Our target is the proteolytic domain of Lon protease from Mycoplasma genitalium.

Here is its sequence: VSLPGIVNGMAYTPTGGDLLPIEVTHVAGKGELILTGNLKQTMRESANVALGYVKANAERFNINPSLFKKIDINIHVPGGGIPKDGPSAGAALVTAIISSLTGKKVDPTVAMTGEITLRGKVLVIGGVKEKTISAYRGGVTTIFMPEKNERYLDEVPKEIVDKLNIIFVKEYSDIYNKLFS

And here is the starting minibinder: MKSLKEIVKEIDNILFEIYRALVDAIDYVDSLEDKDEELLDKLEDKLYELHLIQQEHWRLFSEYIKNINF

Co-folded model of the target and the binder:
């Protein structure tokens, strides 16, 4: 189901790769960020970076900068019995926050991976083989990933790569423009 | 005397500290007006190498560390 604030992240588990939605909502409040779903240290830091990036670029994303002190933002990743960590949910976190705050939906056949810096650079990620294969098997047709990861797609079966629309990006704004412009 | 489980978790924590330092270095170099693009590329190569080490650590010790990793 396509709702604002839901974006497919690309993860891996002991049994292989998996798609996990990142779910963002907001409510009237006083500027708090609430993280649920058993998020560990790296992922919690990524969530804070993602919010910081959105705040710094709010007007670019058609978000009123004064909104942030009037709402609380809740970021949830389902599956609270298993810890979630890792840095590469950054792109999905940024996208989910923007989607929630603007009401713009992201197609559920889209997934993304990429670590986001405060400046919006999309950094190289690990696990590209497992993530790509599992996304394909899960019905994803479009993947956003860091441009630097293109050189590492050799590990993915050519048949799978050829059936996906893989969009390589250097900056988060490229993802925004492809999804929402 | 540390158990294997404790040693595996300690290694995880050390890898996270290296990760943080590396991202900080990338952020710093990227913020400079005359930023060194070659250095940024090399630092990102190192970040990728670190990701491979972390992934293998998790894979080898998944019975002690049960994470979903993005």
């Amino acid at each position: 189901v396509s709702l604002p604030g839901i974006v497919n992240g690309m993860a891996y588990t002991p049994t292989g790769g998996d798609l996990l939605p990142i779910e963002v909502t907001h409510v009237a409040g006083k500027g708090e960020l609430i993280l649920t779903g058993n998020l560990k240290q790296t992922m919690r830091e990524s969530a804070n970076v993602a919010l910081g990036y959105v705040k710094a670029n709010a007007e670019r994303f058609n978000i009123n900068p004064s909104l942030f002190k009037k709402i609380d933002i809740n970021i949830h990743v389902p599956g609270g019995g298993i810890p979630k960590d890792g840095p590469s949910a950054g792109a999905a976190l940024v996208t989910a926050i923007i989607s929630s705050l603007t009401g713009k939906k992201v197609d559920p056949t889209v997934a993304m991976t990429g670590e986001i810096t405060l400046r919006g650079k999309v950094l190289v990620i690990g696990g590209v083989k497992e993530k790509t294969i599992s996304a394909y098997r899960g019905g994803v047709t479009t993947i956003f990933m860091p441009e630097k990861n293109e050189r590492y797609l050799d590990e993915v079966p050519k048949e799978i790569v050829d059936k996906l629309n893989i969009i390589f990006v250097k900056e988060y704004s490229d993802i925004y423009n492809k999804l929402f412009s | 005397m540390k158990s294997l489980k404790e040693i595996v978790k300690e290694i995880d924590n050390i890898l996270f500290e290296i990760y943080r330092a590396l991202v900080d270095a990338i952020d710093y170099v990227d913020s400079l007006e005359d930023k060194d693009e070659e250095l940024l590329d090399k630092l990102e190569d190192k970040l990728y190498e670190l990701h491979l080490i972390q992934q293998e650590h998790w894979r080898l010790f998944s019975e002690y560390i049960k994470n979903i990793n993005f």

Every structure and outcome here is a computed prediction, untested by experiment.

We begin with N67E, in the binder's tail, and predicted binding is about the same. Asn67 only grazes the target. Glutamate forms a salt bridge with target Lys40 but also sits near target Asp85, so attraction and repulsion may cancel. We keep the parent sequence.

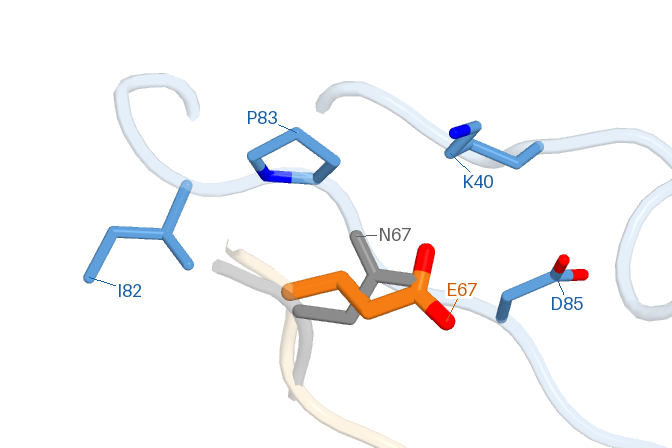
N67E beside target Lys40, Pro83 and Asp85, with the old side chain gray, the new one orange and the target blue. Only one of the repeated predictions is pictured each time, with dashes for its possible hydrogen bonds; a bond that most other predictions lack is treated as absent in the text.

Further along the tail, N69Q leaves predicted binding essentially unchanged. The longer side chain adds contact with target Asp85, but the hydrogen bond to target Tyr12 runs between backbones, so either residue supplies it.

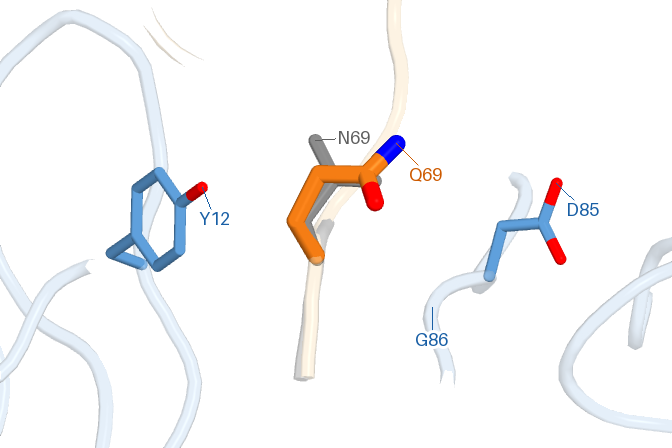
N69Q with target Tyr12, Asp85 and Gly86.

In helix 2, Q55V is expected to bind about as well as the parent sequence. Valine still touches target Tyr12 but gives up hydrogen bonds to target Gly127 and Glu130. Binder Arg59 picks up a salt bridge to that glutamate, perhaps compensating.

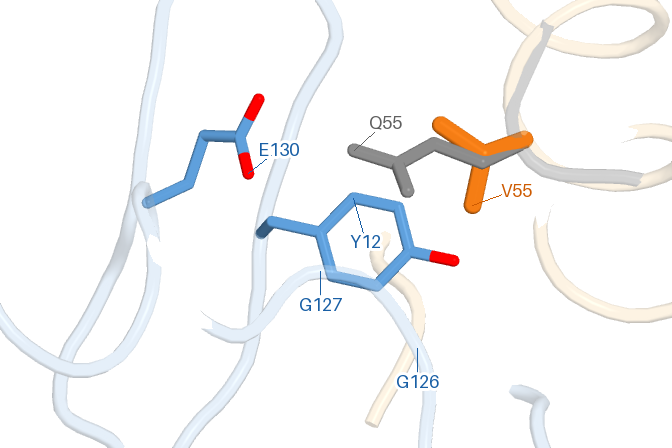
Q55V with target Tyr12, Gly127 and Glu130.

Now take Y19H/N69Q: predicted binding is stronger. In helix 1, histidine keeps tyrosine's hydrogen bond to target Glu115 and trades contact with target Thr42 for packing against that glutamate. Since N69Q alone makes little difference, the smaller ring is the likelier contributor, though we never see it alone. This mutant becomes the parent sequence.

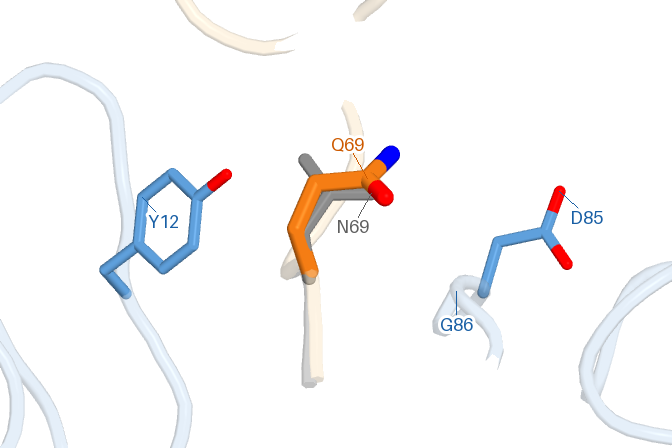
The N69Q replacement near target Tyr12, Asp85 and Gly86.

With E44D/N67Q, predicted binding holds steady. The shorter aspartate in helix 2 loses target Leu123 and the hydrogen bond to target Val124, but gains a salt bridge with target Lys148, possibly an even trade. Binder Gln67 rests against target Pro83. We keep neither replacement.

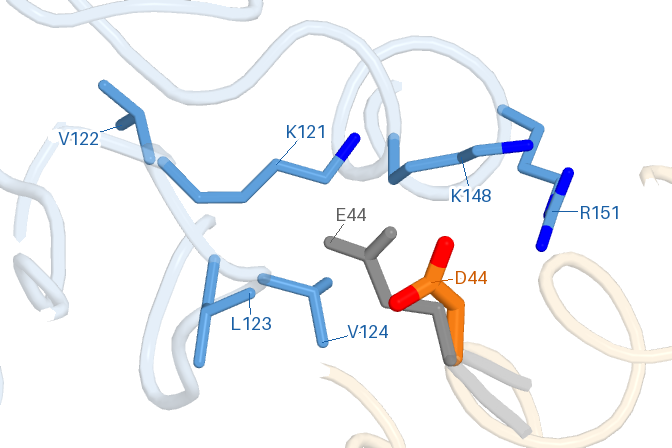
E44D with target Leu123, Val124 and Lys148.

Next is V23E/D27K, in helix 1, and predicted binding is much weaker. Binder Val23 loses its hydrophobic contact with target Leu123 to become a negative charge beside target Glu115. Lysine at 27 gives up contact with target Arg119, and binder Asp30 loses its salt bridge to target Lys121. Charge repulsion is plausible at both replacements, but we cannot divide the blame.

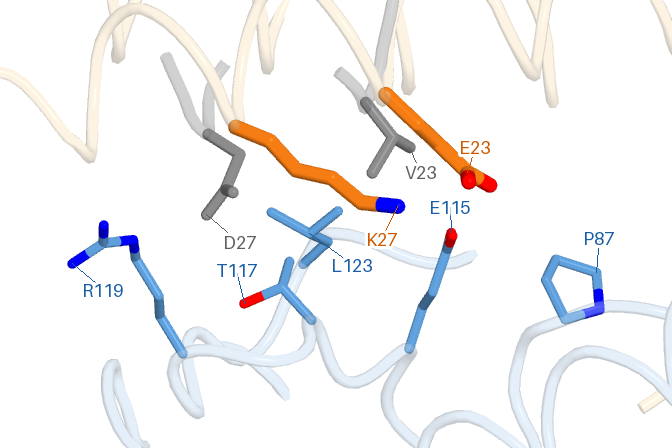
V23E/D27K with target Glu115, Thr117, Arg119 and Leu123.

On the same helix, F16Q/D27W makes no real difference to predicted binding. Glutamine exchanges packing against target Thr42 and Pro87 for a hydrogen bond to that threonine. Tryptophan lies against target Arg119 as aspartate does, finding no new partner for its bulk.

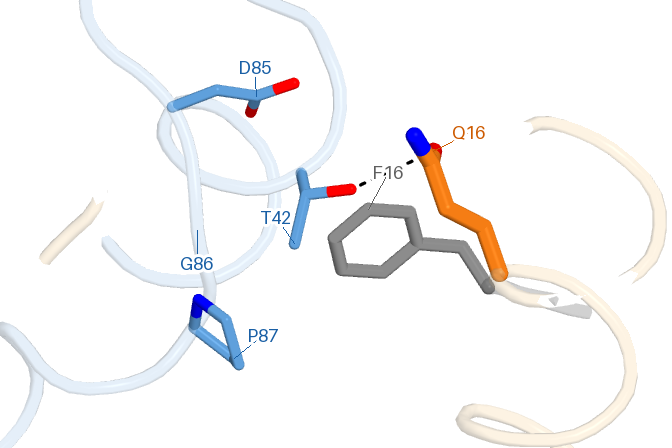
F16Q near target Thr42 and Pro87.

What about S62P, in the loop after helix 2? It is expected to be a stronger binder. Both residues touch target Pro14, but proline restricts the backbone and may help position the tail, where binder Asn67 now meets target Asp85. We carry it forward, even though binder Asp30 lets go of target Lys121.

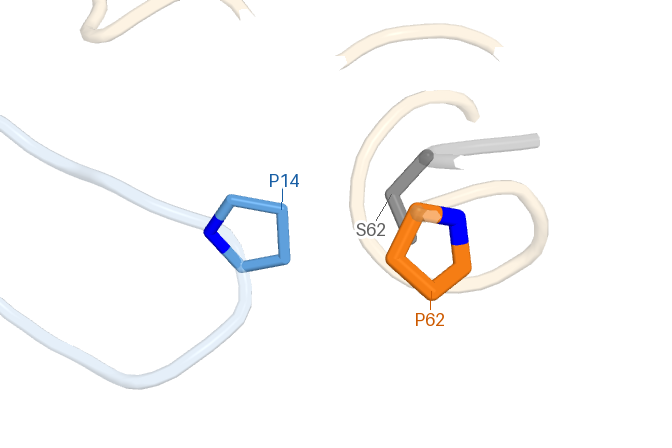
S62P beside target Pro14.

The helix 2 mutant H51F/R59F has much the same predicted binding as this new parent sequence. Binder Phe59 lies across target Tyr12, Thr13 and Pro14, while Phe51 cannot make histidine's hydrogen bond to the backbone of target Val124. Added packing may offset the lost bond, and we set both aside.

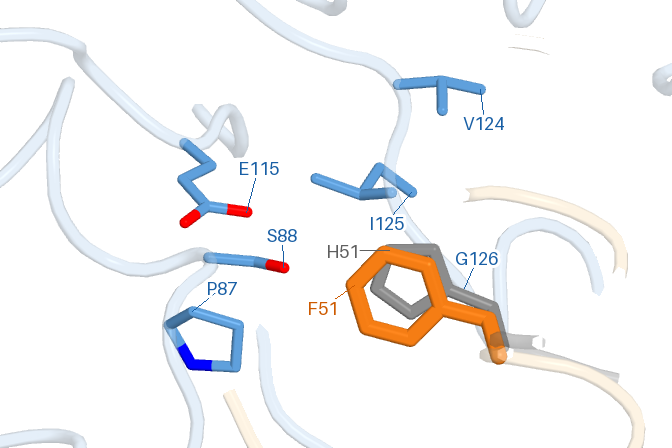
H51F with target Pro87, Val124, Ile125 and Gly126.

For Y48L, also in helix 2, predicted binding is weaker. Leucine touches target Val124 and Tyr152 just as tyrosine does, although binder Asp41 loses its salt bridge to target Arg151. Tyrosine may fit this patch better, but its direct contacts do not tell us why.

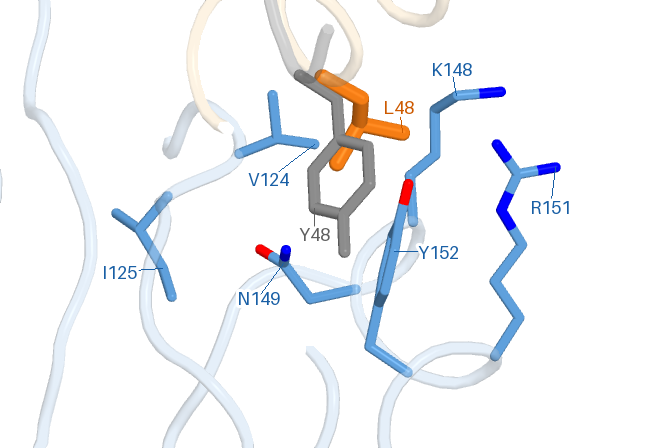
Y48L with target Val124, Arg151 and Tyr152.

Y48F/Q55N is expected to be a weaker binder too. Phenylalanine retains target Val124 and Tyr152, and asparagine retains target Tyr12, so again the contacts explain little. The missing hydroxyl or the shorter amide could be responsible.

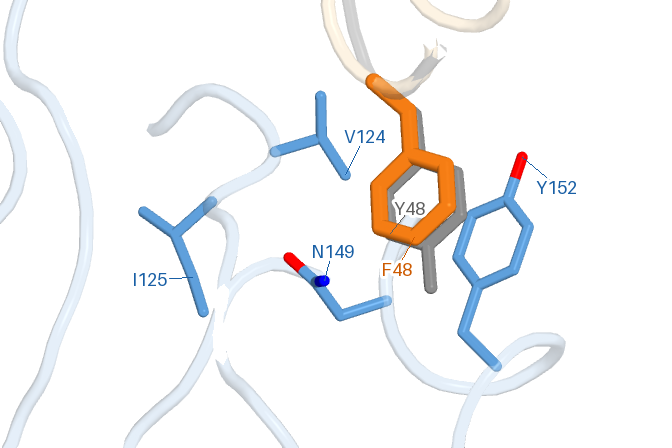
Y48F with target Val124, Asn149 and Tyr152.

Back in helix 1, F16N/V23H leaves predicted binding about level. Asparagine all but loses target Thr42, while histidine leaves target Leu123 and hydrogen bonds to target Glu115. The two effects may balance, and the parent sequence stays.

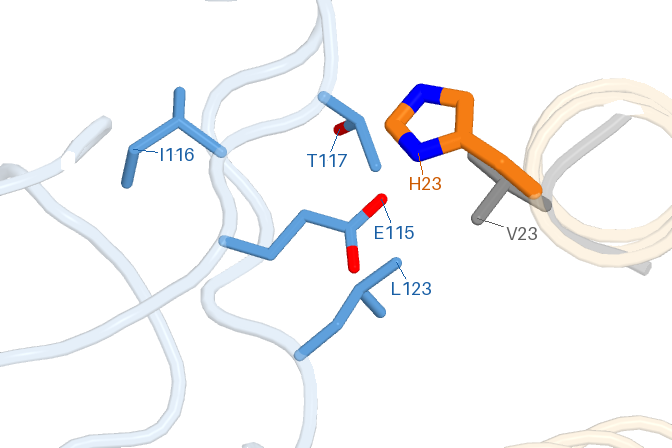
V23H with target Glu115, Thr117 and Leu123.

With E44Q/W58M, both in helix 2, predicted binding is stronger. Glutamine drops the charge while preserving the hydrogen bond to the backbone of target Val124. Where tryptophan touches only target Tyr12, methionine also reaches target Thr13 and Pro14, perhaps because it is more flexible. Neither replacement is tested alone, and both join the parent sequence.

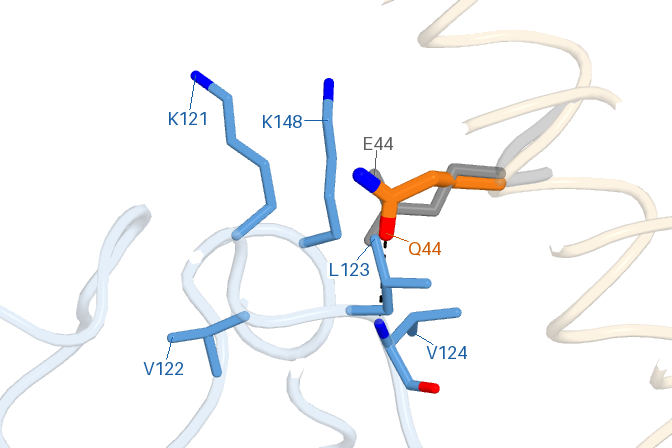
E44Q with target Leu123, Val124 and Lys148.

Now consider H51N/F70D, for which predicted binding is weaker. The binder's terminal Phe70 nestles among target Leu20, Met43, Val77 and their neighbours, a largely hydrophobic pocket ill suited to a charge. Aspartate finds no lasting contact, and the binder shifts on the target. In helix 2, asparagine also loses the hydrogen bond to target Val124, so both replacements may contribute.

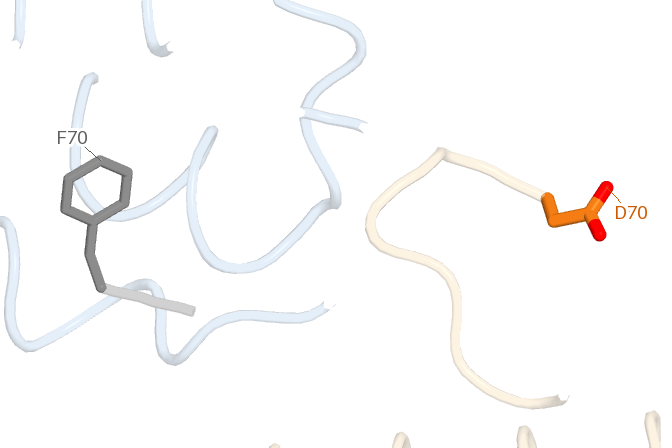
F70D, with the old binder laid onto the new pose and no target residue near enough to draw.

Y48R/P62I is expected to be a much weaker binder. Arginine keeps target Val124 and Tyr152 and even adds a salt bridge to target Glu155, while isoleucine still touches target Pro14. These contacts do not account for the drop, but the earlier single replacements suggest that both the tyrosine and the proline are missed.

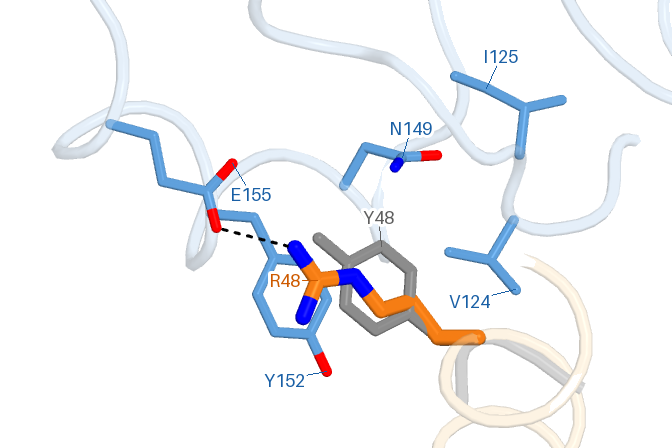
Y48R with target Val124, Tyr152 and Glu155.

For P62S/Q69N, predicted binding is weaker. Serine still meets target Pro14 but undoes the earlier proline replacement. Asparagine loses the backbone hydrogen bond to target Tyr12 as the binder changes position. The starting design makes that bond with these same two residues, so the loss probably depends on the surrounding sequence.

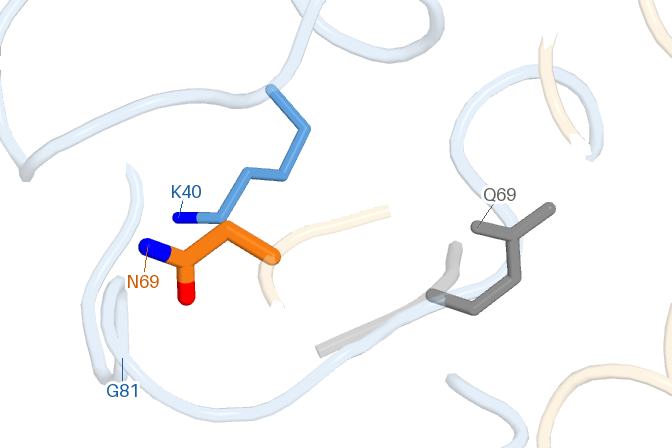
Q69N near target Lys40 and Gly81, with the old binder laid onto the new pose.

We return to N67E, now on the current parent sequence, and predicted binding is again about the same. Binder Asn67 here touches target Pro83 and Asp85. Glutamate adds the salt bridge to target Lys40, with the nearby aspartate probably offsetting it as before. We keep asparagine.

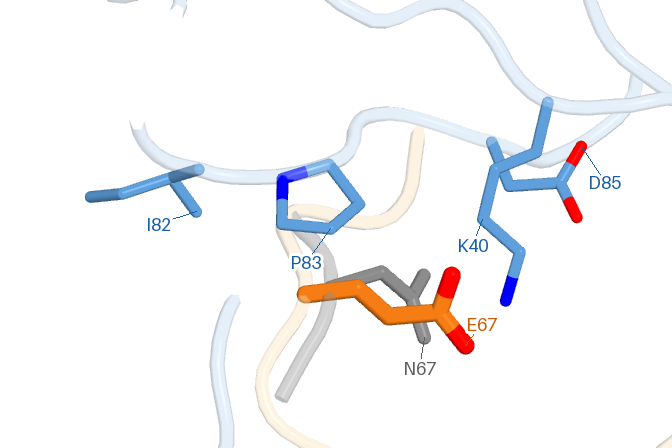
N67E with target Lys40, Pro83 and Asp85.

The best design therefore carries Y19H/E44Q/W58M/S62P/N69Q. Its interface is modelled with confidence, and it is expected to be a much stronger binder than the starting design.

Here is its sequence: MKSLKEIVKEIDNILFEIHRALVDAIDYVDSLEDKDEELLDKLQDKLYELHLIQQEHMRLFPEYIKNIQF

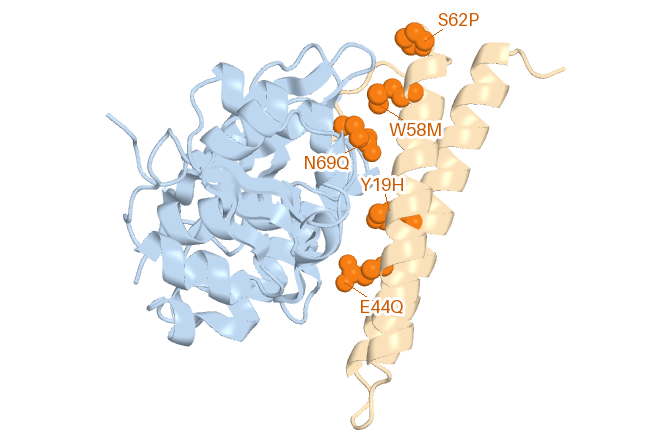
The whole final complex, with the target pale blue, the binder pale orange and the side chains of Y19H/E44Q/W58M/S62P/N69Q as orange spheres.

So what does this target want? The predictions favor a tail with hydrophobic Ile68 and Phe70 tucked in around target Leu20, held by backbone hydrogen bonds to target Tyr12, Pro83 and Asp85. They favor proline at binder position 62, leading into that tail, the one gain isolated by a single replacement.

Along the binder's helix 2, they favor Tyr48 against target Val124 and Tyr152, and the combination of a hydrogen-bonding Gln44 with a flexible, hydrophobic Met58. In helix 1, they favor a compact polar ring, His19, beside target Glu115. Binder positions 16, 51, 55 and 67 each accept at least one alternative, sometimes alongside a second replacement.

The predictions argue against replacing binder Tyr48 and, on the evidence of paired replacements, against a charge in the Phe70 pocket, an acid facing target Glu115 or a lysine near target Arg119. And a new salt bridge is no guarantee: those made from binder positions 44, 48 and 67 never come with stronger predicted binding.